This site on the Trp repressor-binding protein of Lactobacillus posed a mixed chemical problem. Its helices and loops presented aromatic and aliphatic side chains, which favor burial, among acidic residues, asparagines and backbone groups, which need polar partners once water is displaced. A nanobody had to cover the first kind without stranding the second. All structures and binding effects described here were computed, and none was measured.

Target sequence: MKKLIAHYSWSGTTKKAAQKLAKKEGADLLEITVPGHVYELGMRQVADLAISQLDNNEYPVIAHDQVPLVSYDQIIVAAPVWSGEPAVPAYSFLNANFPGFYNSMSKKPTITAFFEV

Starting nanobody: QVQLVESGGGLVQAGGSLRLSCAASGFTFSVNAMGWYRQAPGKQRELVAAIMAGGGAEYADFVKGRFTISRGNAKNTVYLQMNSLSVEDTAVYYCATELIRLSRGKATEYWGQGTQVTVSS

Predicted complex (target, then binder):
Amino acid sequence: MKKLIAHYSWSGTTKKAAQKLAKKEGADLLEITVPGHVYELGMRQVADLAISQLDNNEYPVIAHDQVPLVSYDQIIVAAPVWSGEPAVPAYSFLNANFPGFYNSMSKKPTITAFFEV
Amino acid sequence: QVQLVESGGGLVQAGGSLRLSCAASGFTFSVNAMGWYRQAPGKQRELVAAIMAGGGAEYADFVKGRFTISRGNAKNTVYLQMNSLSVEDTAVYYCATELIRLSRGKATEYWGQGTQVTVSS
Repeated sequence: MKKLIAHYSWSGTTKKAAQKLAKKEGADLLEITVPGHVYELGMRQVADLAISQLDNNEYPVIAHDQVPLVSYDQIIVAAPVWSGEPAVPAYSFLNANFPGFYNSMSKKPTITAFFEV
Repeated sequence: QVQLVESGGGLVQAGGSLRLSCAASGFTFSVNAMGWYRQAPGKQRELVAAIMAGGGAEYADFVKGRFTISRGNAKNTVYLQMNSLSVEDTAVYYCATELIRLSRGKATEYWGQGTQVTVSS
């Protein structure tokens, strides 16, 4: 079983958790970043921005290495929790790569969400 | 609010070509996958092609290399180039996208109004 952990980390906590999980599961790692200093804010401002982004469908542009995502049997998406939701960059990754219509067309990995407080 | 507007449909002879366009607004187009569906009278809507944010494309088996999905992020537009059309391709063609909200346990689907493609023999 080939596994990938795609992770976004704001403070570094999720990155450390993802690295630990990858070692435990024998998984590859994929770091997701947000260019343009979007979340270089205080915790309250990040939480308020996240709510606004979700309410207005304004998902951030993300960056990550180009890897053959369909070659994996399982993809774990790891991110912090903001205002009771997964961090918004996790939604950008999911919306970019794993819409429901993708899952009905071709071979697809199982997607597991893992959100760390 | 999300808005998807298809254009480029019409009447075409068998063997001919059409290029469909879908203008998108109300969401961050460049980070969303986009899809084309079609529905012929009396049939269920079926996926034709999908394009990921990174540009990877998938096609239904019936396409058999005749159609090409593409996107122009600068214009917030997704395209479907349809070549070697046959009467079996006659349908209303819809542009679609999906926005995921995990806390609600579902994704919200957004659809355009559709554009009619009619292939005459």

Residues are numbered sequentially along each chain, with no antibody scheme applied, and every replacement was made in the binder.

## Mutant 1

Val31 to Gly, Ala33 to Pro and Glu98 to Val were made in the starting design. Val31 and Ala33, in CDR1, had formed backbone hydrogen bonds with target Ala96 and Asn95, while Glu98, in CDR3, had bonded to the backbone of target Gly100. The combination was predicted to destabilize the complex strongly, and no reliable pose emerged. Disrupted backbone pairing was a plausible cause, since glycine adds flexibility and proline lacks an amide hydrogen.

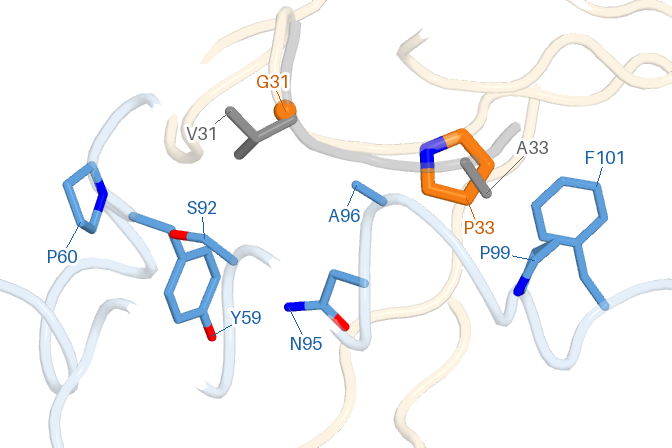
Val31 to Gly and Ala33 to Pro near target Tyr59, Asn95 and Ala96, with old side chains gray, new ones orange and target residues blue. Here and below, any dashes link polar atoms that lie close in one sampled model; the text goes by what most predictions agree on, which may be fewer bonds.

## Mutant 2

Gly26 to Val changed a residue that grazed target Asn56 and Asn57, and Val31 to Tyr changed one that rested against target Tyr59 and Val61. Strong destabilization was predicted. The binder could not be placed with confidence, so crowding by the larger tyrosine remained a conjecture.

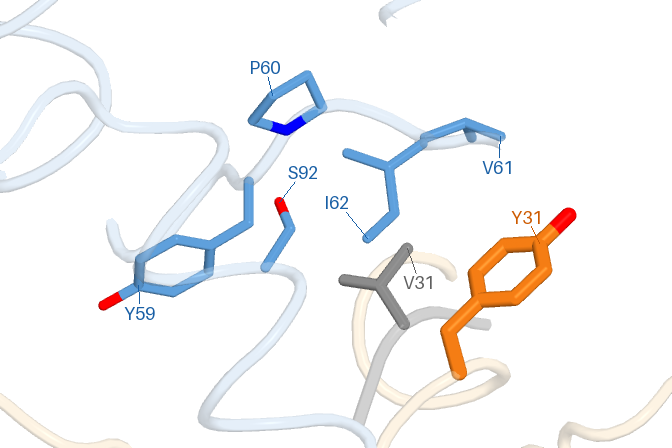
Val31 to Tyr beside target Tyr59, Pro60 and Val61.

## Mutant 3

Val31 to Gly was combined with Arg101 to Asp and Leu102 to Ile. Val31 had paired with target Ala96, Arg101 had formed a salt bridge with target Glu85, and Leu102 had lain against target Pro86, Tyr91 and Leu94. This mutant was predicted to destabilize the complex, and its pose was uncertain. Aspartate may have been repelled by target Glu85, although its effect was not isolated.

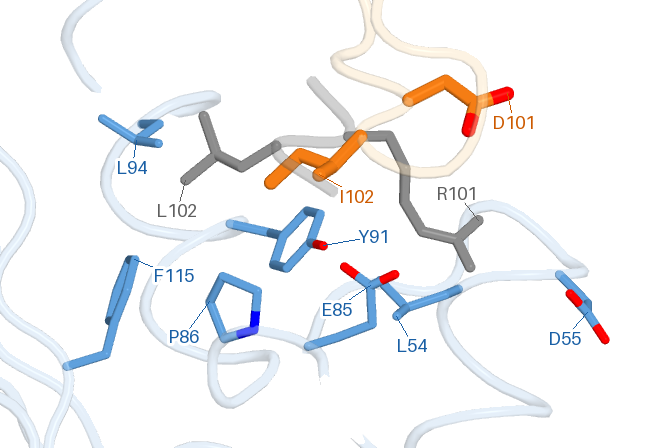
Leu102 to Ile and Arg101 to Asp among target Glu85, Tyr91 and Leu94.

## Mutant 4

Phe27 to Ser and Thr28 to Phe altered CDR1. Phe27 had only brushed target Asn57, whereas Thr28 had hydrogen-bonded to the backbones of target Asn57 and Tyr59. Predicted stability was essentially unchanged, and the starting design was kept. Phe28 found no lasting partner, but binder Tyr110 gained a hydrogen bond to target Asn57. Either the threonine's bonds contributed little or the new bond compensated for them.

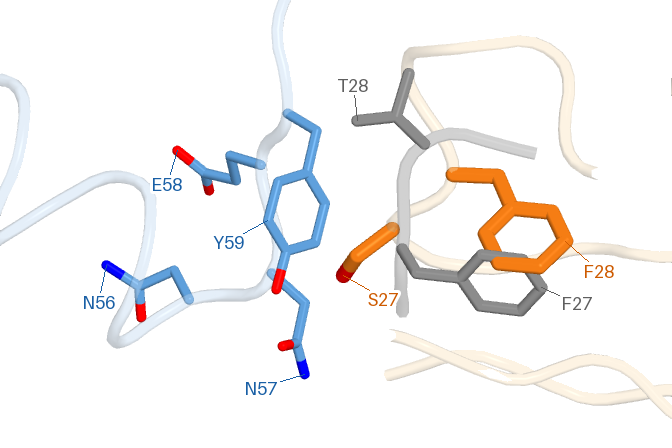
Thr28 to Phe and Phe27 to Ser beside target Asn56, Asn57 and Tyr59.

## Mutant 5

The replacements were Met34 to Val, Ala53 to Leu and Arg101 to His. Met34 had scarcely reached target Phe101, Ala53 had paired backbone to backbone with target Ala96, and Arg101 had bridged to target Glu85. Together they were predicted to destabilize the complex, with no dependable pose. Histidine, shorter and mostly neutral, probably could not keep the salt bridge, and leucine may have crowded the backbone pairing.

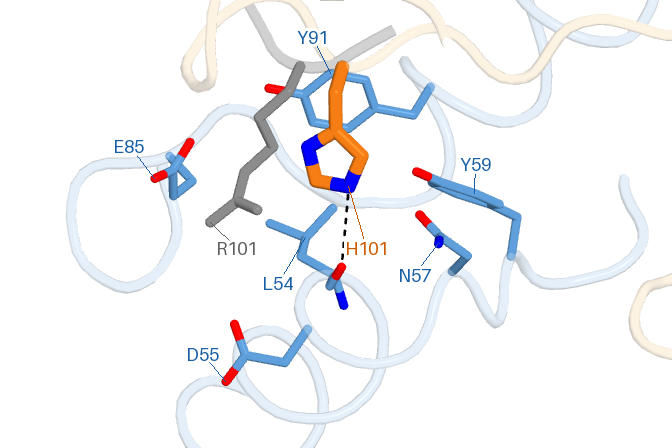
Arg101 to His near target Leu54, Glu85 and Tyr91.

## Mutant 6

Thr28 to Tyr and Glu98 to Trp introduced large aromatic rings. Thr28 had bonded to target Asn57 and Tyr59, and Glu98 had contacted target Pro99 and Gly100. The pair was predicted to destabilize the complex.

Tyr28 leaned on target Glu58, and Trp98 lay on target Pro99 and Gly100 without the former hydrogen bond. Binder Val31 lost its backbone bond to target Ala96, and binder Glu58 left target Tyr102, suggesting that the added bulk had unseated other parts of the interface.

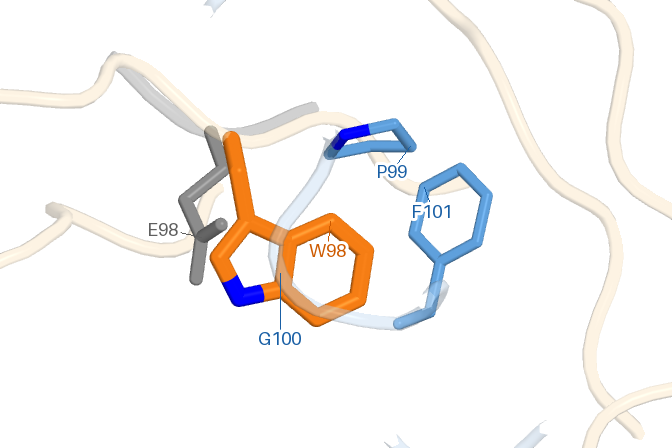
Glu98 to Trp beside target Pro99, Gly100 and Phe101.

## Mutant 7

Asn32 to Thr was paired with Thr97 to Leu. Asn32 had rested on target Asn95, and Thr97 had made only marginal contact with target Phe101. The prediction was a large destabilization, without a trustworthy pose. The sparse original contacts did not explain a loss of this size.

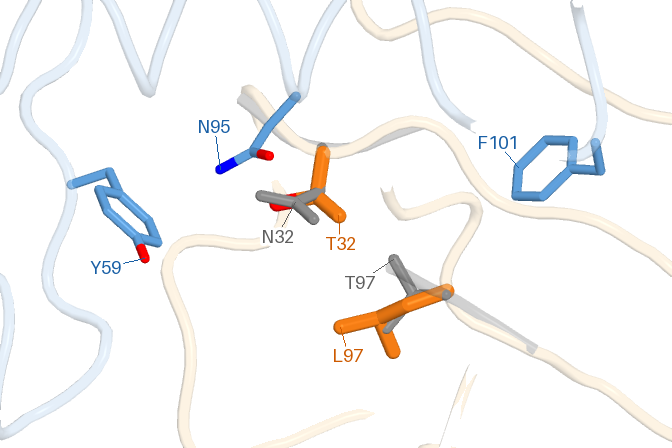
Asn32 to Thr and Thr97 to Leu, laid onto the earlier design's pose, with target Tyr59, Asn95 and Phe101.

## Mutant 8

Gly56 to Ile changed a CDR2 position with no steady target partner, and Glu98 to Pro removed the carboxylate beside target Pro99 and Gly100. These replacements were predicted to stabilize the complex, and both were carried forward in the best design so far.

Ile56 only grazed target Gln66, but Pro98 nestled against target Asn95, Phe98 and Phe101. Binder Ile100 and Ala107 also reached target Phe98, and binder Leu47 met target Ser104. Binder Thr28 gave up its backbone bond to target Asn57, and binder Ala33 its contact with target Pro99. Better burial of the two target phenylalanines, which Trp98 had not packed against, was the likely benefit, though neither replacement was tested alone.

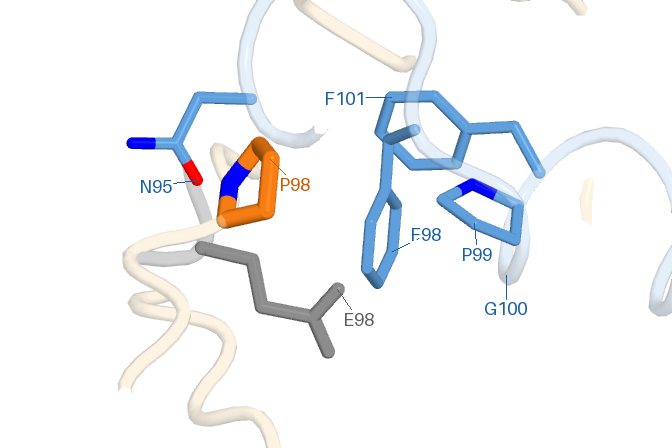
Glu98 to Pro with target Asn95, Phe98 and Phe101.

## Mutant 9

Asn32 to Asp and Arg101 to Gly were made on this new background. Asn32 had lightly touched target Asn95 and Ala96, while Arg101 had lain against target Leu54 and formed salt bridges with target Asp55 and Glu85. The mutant was predicted to destabilize the complex severely.

Asp32 kept the same faint contacts, Gly101 merely skimmed target Tyr59 and Tyr91, and binder Val31 lost its bond to target Ala96. Removing a cation from an acidic patch, while adding a negative charge to CDR1, probably spoiled the charge match.

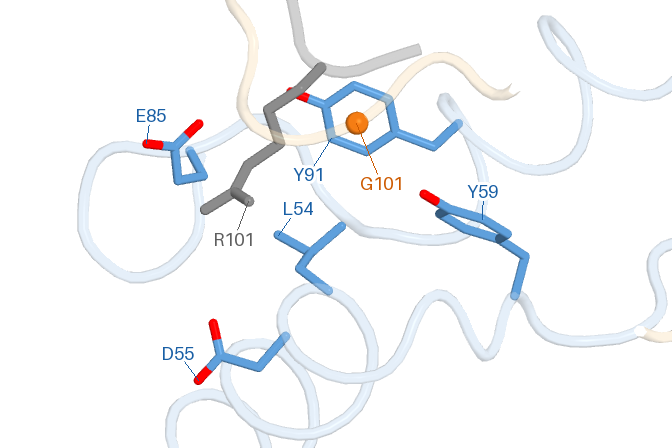
Arg101 to Gly near target Leu54, Asp55 and Glu85.

## Mutant 10

Val31 to Thr and Met52 to Ser put hydroxyl groups at two nonpolar positions. Val31 had contacted target Val61 and Ala96, and Met52 had stretched across target Asn97, Phe101 and Tyr102. The computed effect was destabilizing.

Thr31 still touched target Val61 but lost the backbone bond, and Ser52 fell short of both aromatic rings. Binder Glu58 also separated from target Tyr102, and binder Ala107 from target Phe98. Poorer coverage of the aromatic patch seemed a likely reason.

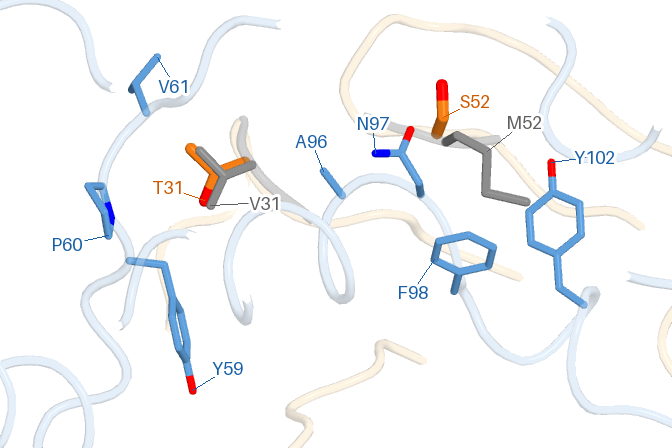
Val31 to Thr and Met52 to Ser with target Val61, Ala96, Asn97 and Tyr102.

## Mutant 11

Phe27 to Thr was combined with Arg101 to Tyr. Phe27 had sat at the fringe of target Asn57, and Arg101 had paired with target Asp55 and Glu85. A large loss of stability was predicted, and the binding geometry was unresolved. Tyrosine offered bulk but no positive charge, consistent with this position needing a cation.

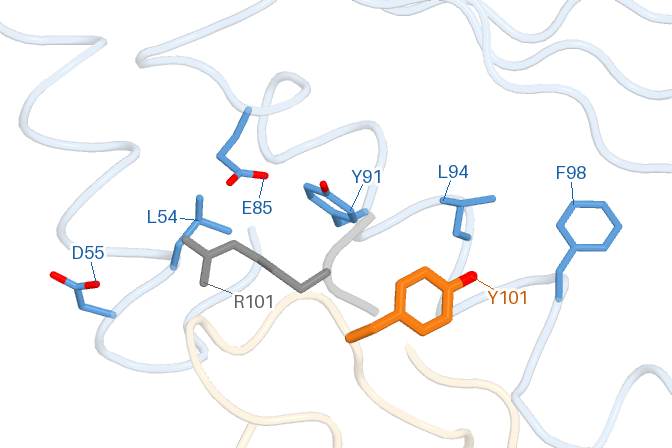
Arg101 to Tyr among target Asp55, Glu85 and Tyr91.

## Mutant 12

This mutant carried Val31 to Thr, Ala33 to Pro and Glu58 to Asp. Val31 and Ala33 had paired with the target backbone, and binder Glu58 had lain on target Tyr102 and Met105 while forming a salt bridge with target Lys107. The set was predicted to destabilize the complex greatly, leaving no credible pose. Backbone pairing may have failed, and aspartate may have been too short to reach the lysine.

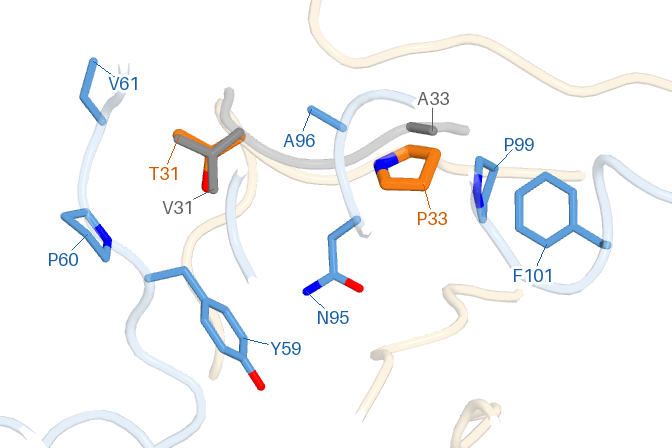
Val31 to Thr and Ala33 to Pro near target Val61, Asn95 and Ala96.

## Mutant 13

Gly35 to Phe, Met52 to Tyr and Ser103 to Arg each enlarged a residue. Gly35 had been just within reach of target Phe101, Met52 had covered that ring and target Tyr102, and Ser103 had hydrogen-bonded to target Glu85. The complex was predicted to be strongly destabilized. No pose was reliable, but two new rings could have filled the space that target Phe101 needed.

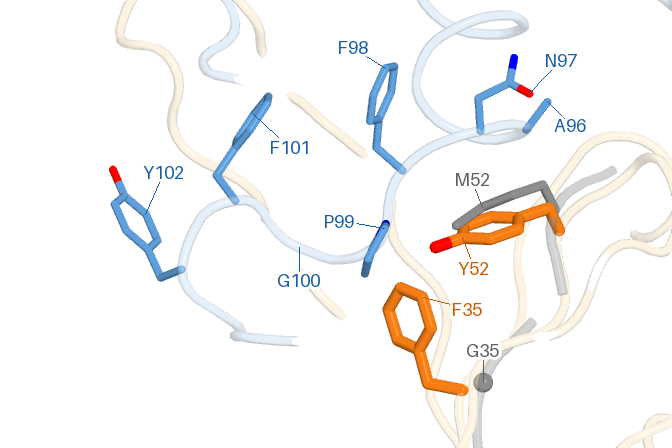
Met52 to Tyr and Gly35 to Phe around target Asn97, Phe101 and Tyr102.

## Mutant 14

Ser30 to Arg, Val31 to Thr and Ala33 to Pro all fell in CDR1. Ser30 had brushed target Val61, and the other two had bonded to the backbones of target Ala96 and Asn95. They were predicted to destabilize the complex sharply, and the binder found no convincing position. The two replacements shared with mutant 12 were the likelier cause.

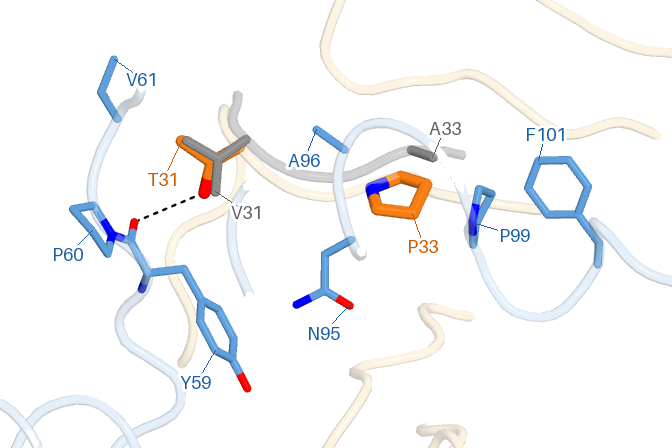
Val31 to Thr and Ala33 to Pro with target Val61, Asn95, Ala96 and Phe101.

## Mutant 15

Pro98 to Phe, Leu99 to Glu and Leu102 to Ile altered CDR3. Pro98 had touched target Asn95, Phe98 and Phe101; Leu99, target Asn57 and Tyr59; and Leu102, target Tyr91, Leu94 and Phe115. The three were predicted to stabilize the complex, and this became the best design so far.

Binder Phe98 packed against target Phe98 and Phe101. Glu99 kept the leucine's neighbors and added a hydrogen bond to target Tyr59, while Ile102 lost target Leu94. Elsewhere, binder Ile100 reached target Pro99, binder Arg101 bonded to the backbone of target Leu54, and the backbone of binder Tyr59 bonded to target Lys107, although binder Glu109 left target Phe98. Aromatic packing and the added hydrogen bonds could both have helped.

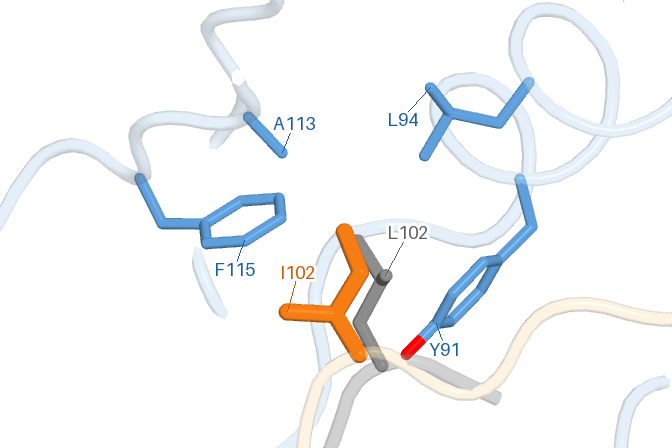
Leu102 to Ile among target Tyr91, Leu94 and Phe115.

## Mutant 16

Ile102 to Leu restored the original residue beside target Tyr91 and Phe115, and Ala107 to Pro changed one that rested on target Phe98. The prediction was a further stabilization of the complex, so both were kept in the best design so far.

Each new residue had the same partners as its predecessor, and the bond from binder Tyr59 to target Lys107 disappeared, so the contacts did not explain the gain. Proline may have stiffened CDR3 in its bound shape, or leucine may have fitted more comfortably.

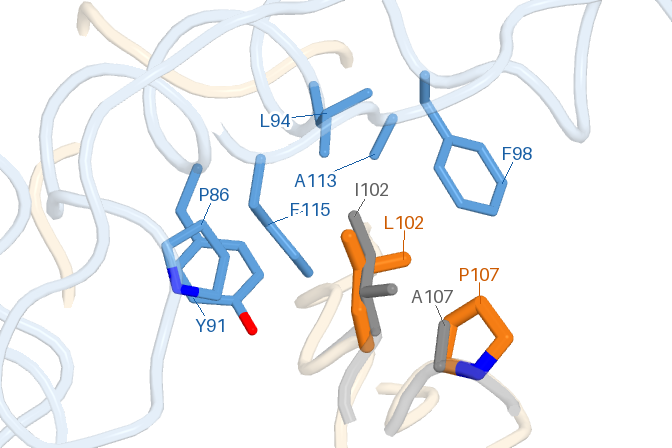
Ile102 to Leu and Ala107 to Pro with target Tyr91, Phe98 and Phe115.

## Mutant 17

Ala33 to Pro was paired with Glu58 to Asp. Ala33 had bonded to target Asn95 and touched target Phe101, while binder Glu58 had contacted target Tyr102, Met105 and Lys107. Severe destabilization was predicted, with no dependable pose. Binder Val31 was intact here, so this pair did not need the additional threonine of mutant 12 to do harm.

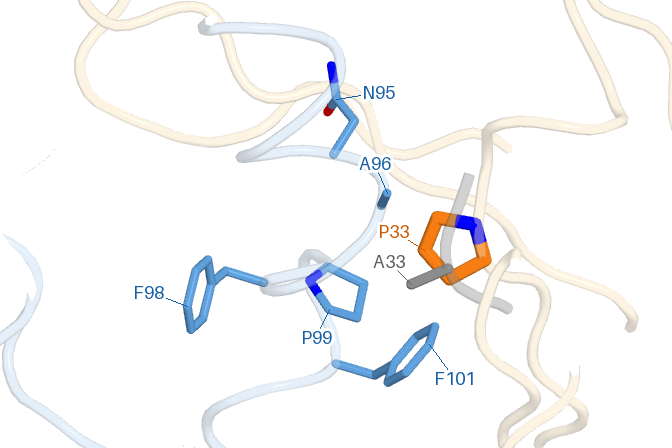
Ala33 to Pro beside target Asn95, Ala96 and Phe101.

## Mutant 18

Ala33 to Pro was combined with Met52 to Ser. Ala33 had paired with the backbone of target Asn95, and Met52 had covered target Asn97, Phe101 and Tyr102. The mutant was predicted to destabilize the complex strongly.

The binder shifted. Pro33 touched target Asn95 and Tyr102 without the backbone bond, and Ser52 bonded to the backbone of target Ala96 and lay against target Asn97 and Pro99. Binder Val31 switched its hydrogen bond from target Ala96 to Asn95, and binder Tyr37 lost target Phe101. Proline's missing amide hydrogen and serine's short reach probably let the interface slip out of register.

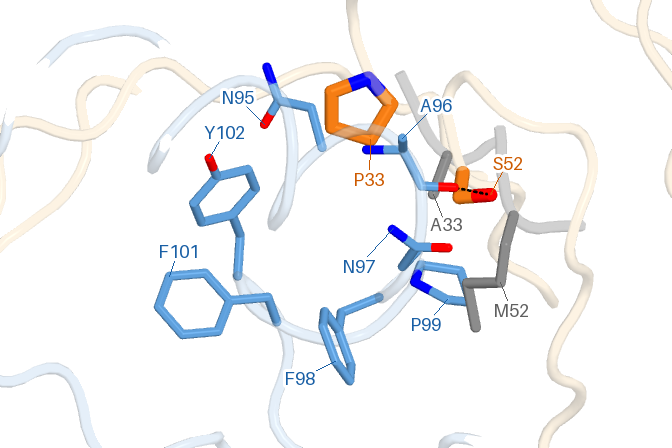
Met52 to Ser and Ala33 to Pro among target Asn95, Ala96, Asn97 and Tyr102.

## The resulting design

Mutant 16 was the overall best and was predicted to form a far more stable complex than the starting design, with a confidently modelled interface. Its net replacements were Gly56 to Ile, Glu98 to Phe, Leu99 to Glu and Ala107 to Pro.

Final sequence: QVQLVESGGGLVQAGGSLRLSCAASGFTFSVNAMGWYRQAPGKQRELVAAIMAGGIAEYADFVKGRFTISRGNAKNTVYLQMNSLSVEDTAVYYCATFEIRLSRGKPTEYWGQGTQVTVSS

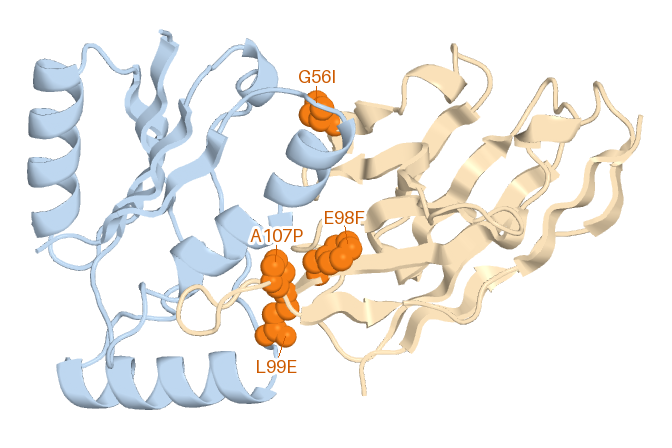
The whole final complex, with the target pale blue, the binder pale orange and side chains that differ from the start as orange spheres.

The predictions favored a binder that paired its backbone with target Asn95 and Ala96 through compact Val31, Ala33 and Ala53. They also favored nonpolar cover for target Phe98 and Phe101, supplied by binder Phe98, Ile100, Pro107, Ala50 and Met52 together with framework Tyr37 and Leu47. Binder Leu102 extended that cover to target Tyr91 and Phe115. Around this core, the preferred designs matched polar groups: binder Arg101 and Ser103 with target Glu85, binder Glu58 with target Lys107, and binder Glu99 with target Tyr59.

On the binder, the predictions disfavored proline at 33, serine at 52, any tested replacement of Val31, Asn32 or Arg101, shortening of Glu58, and added rings at 35 and 52. Because replacements always came in groups, these warnings were inferences, best supported for positions 31, 33 and 101, where predicted losses recurred in varied combinations.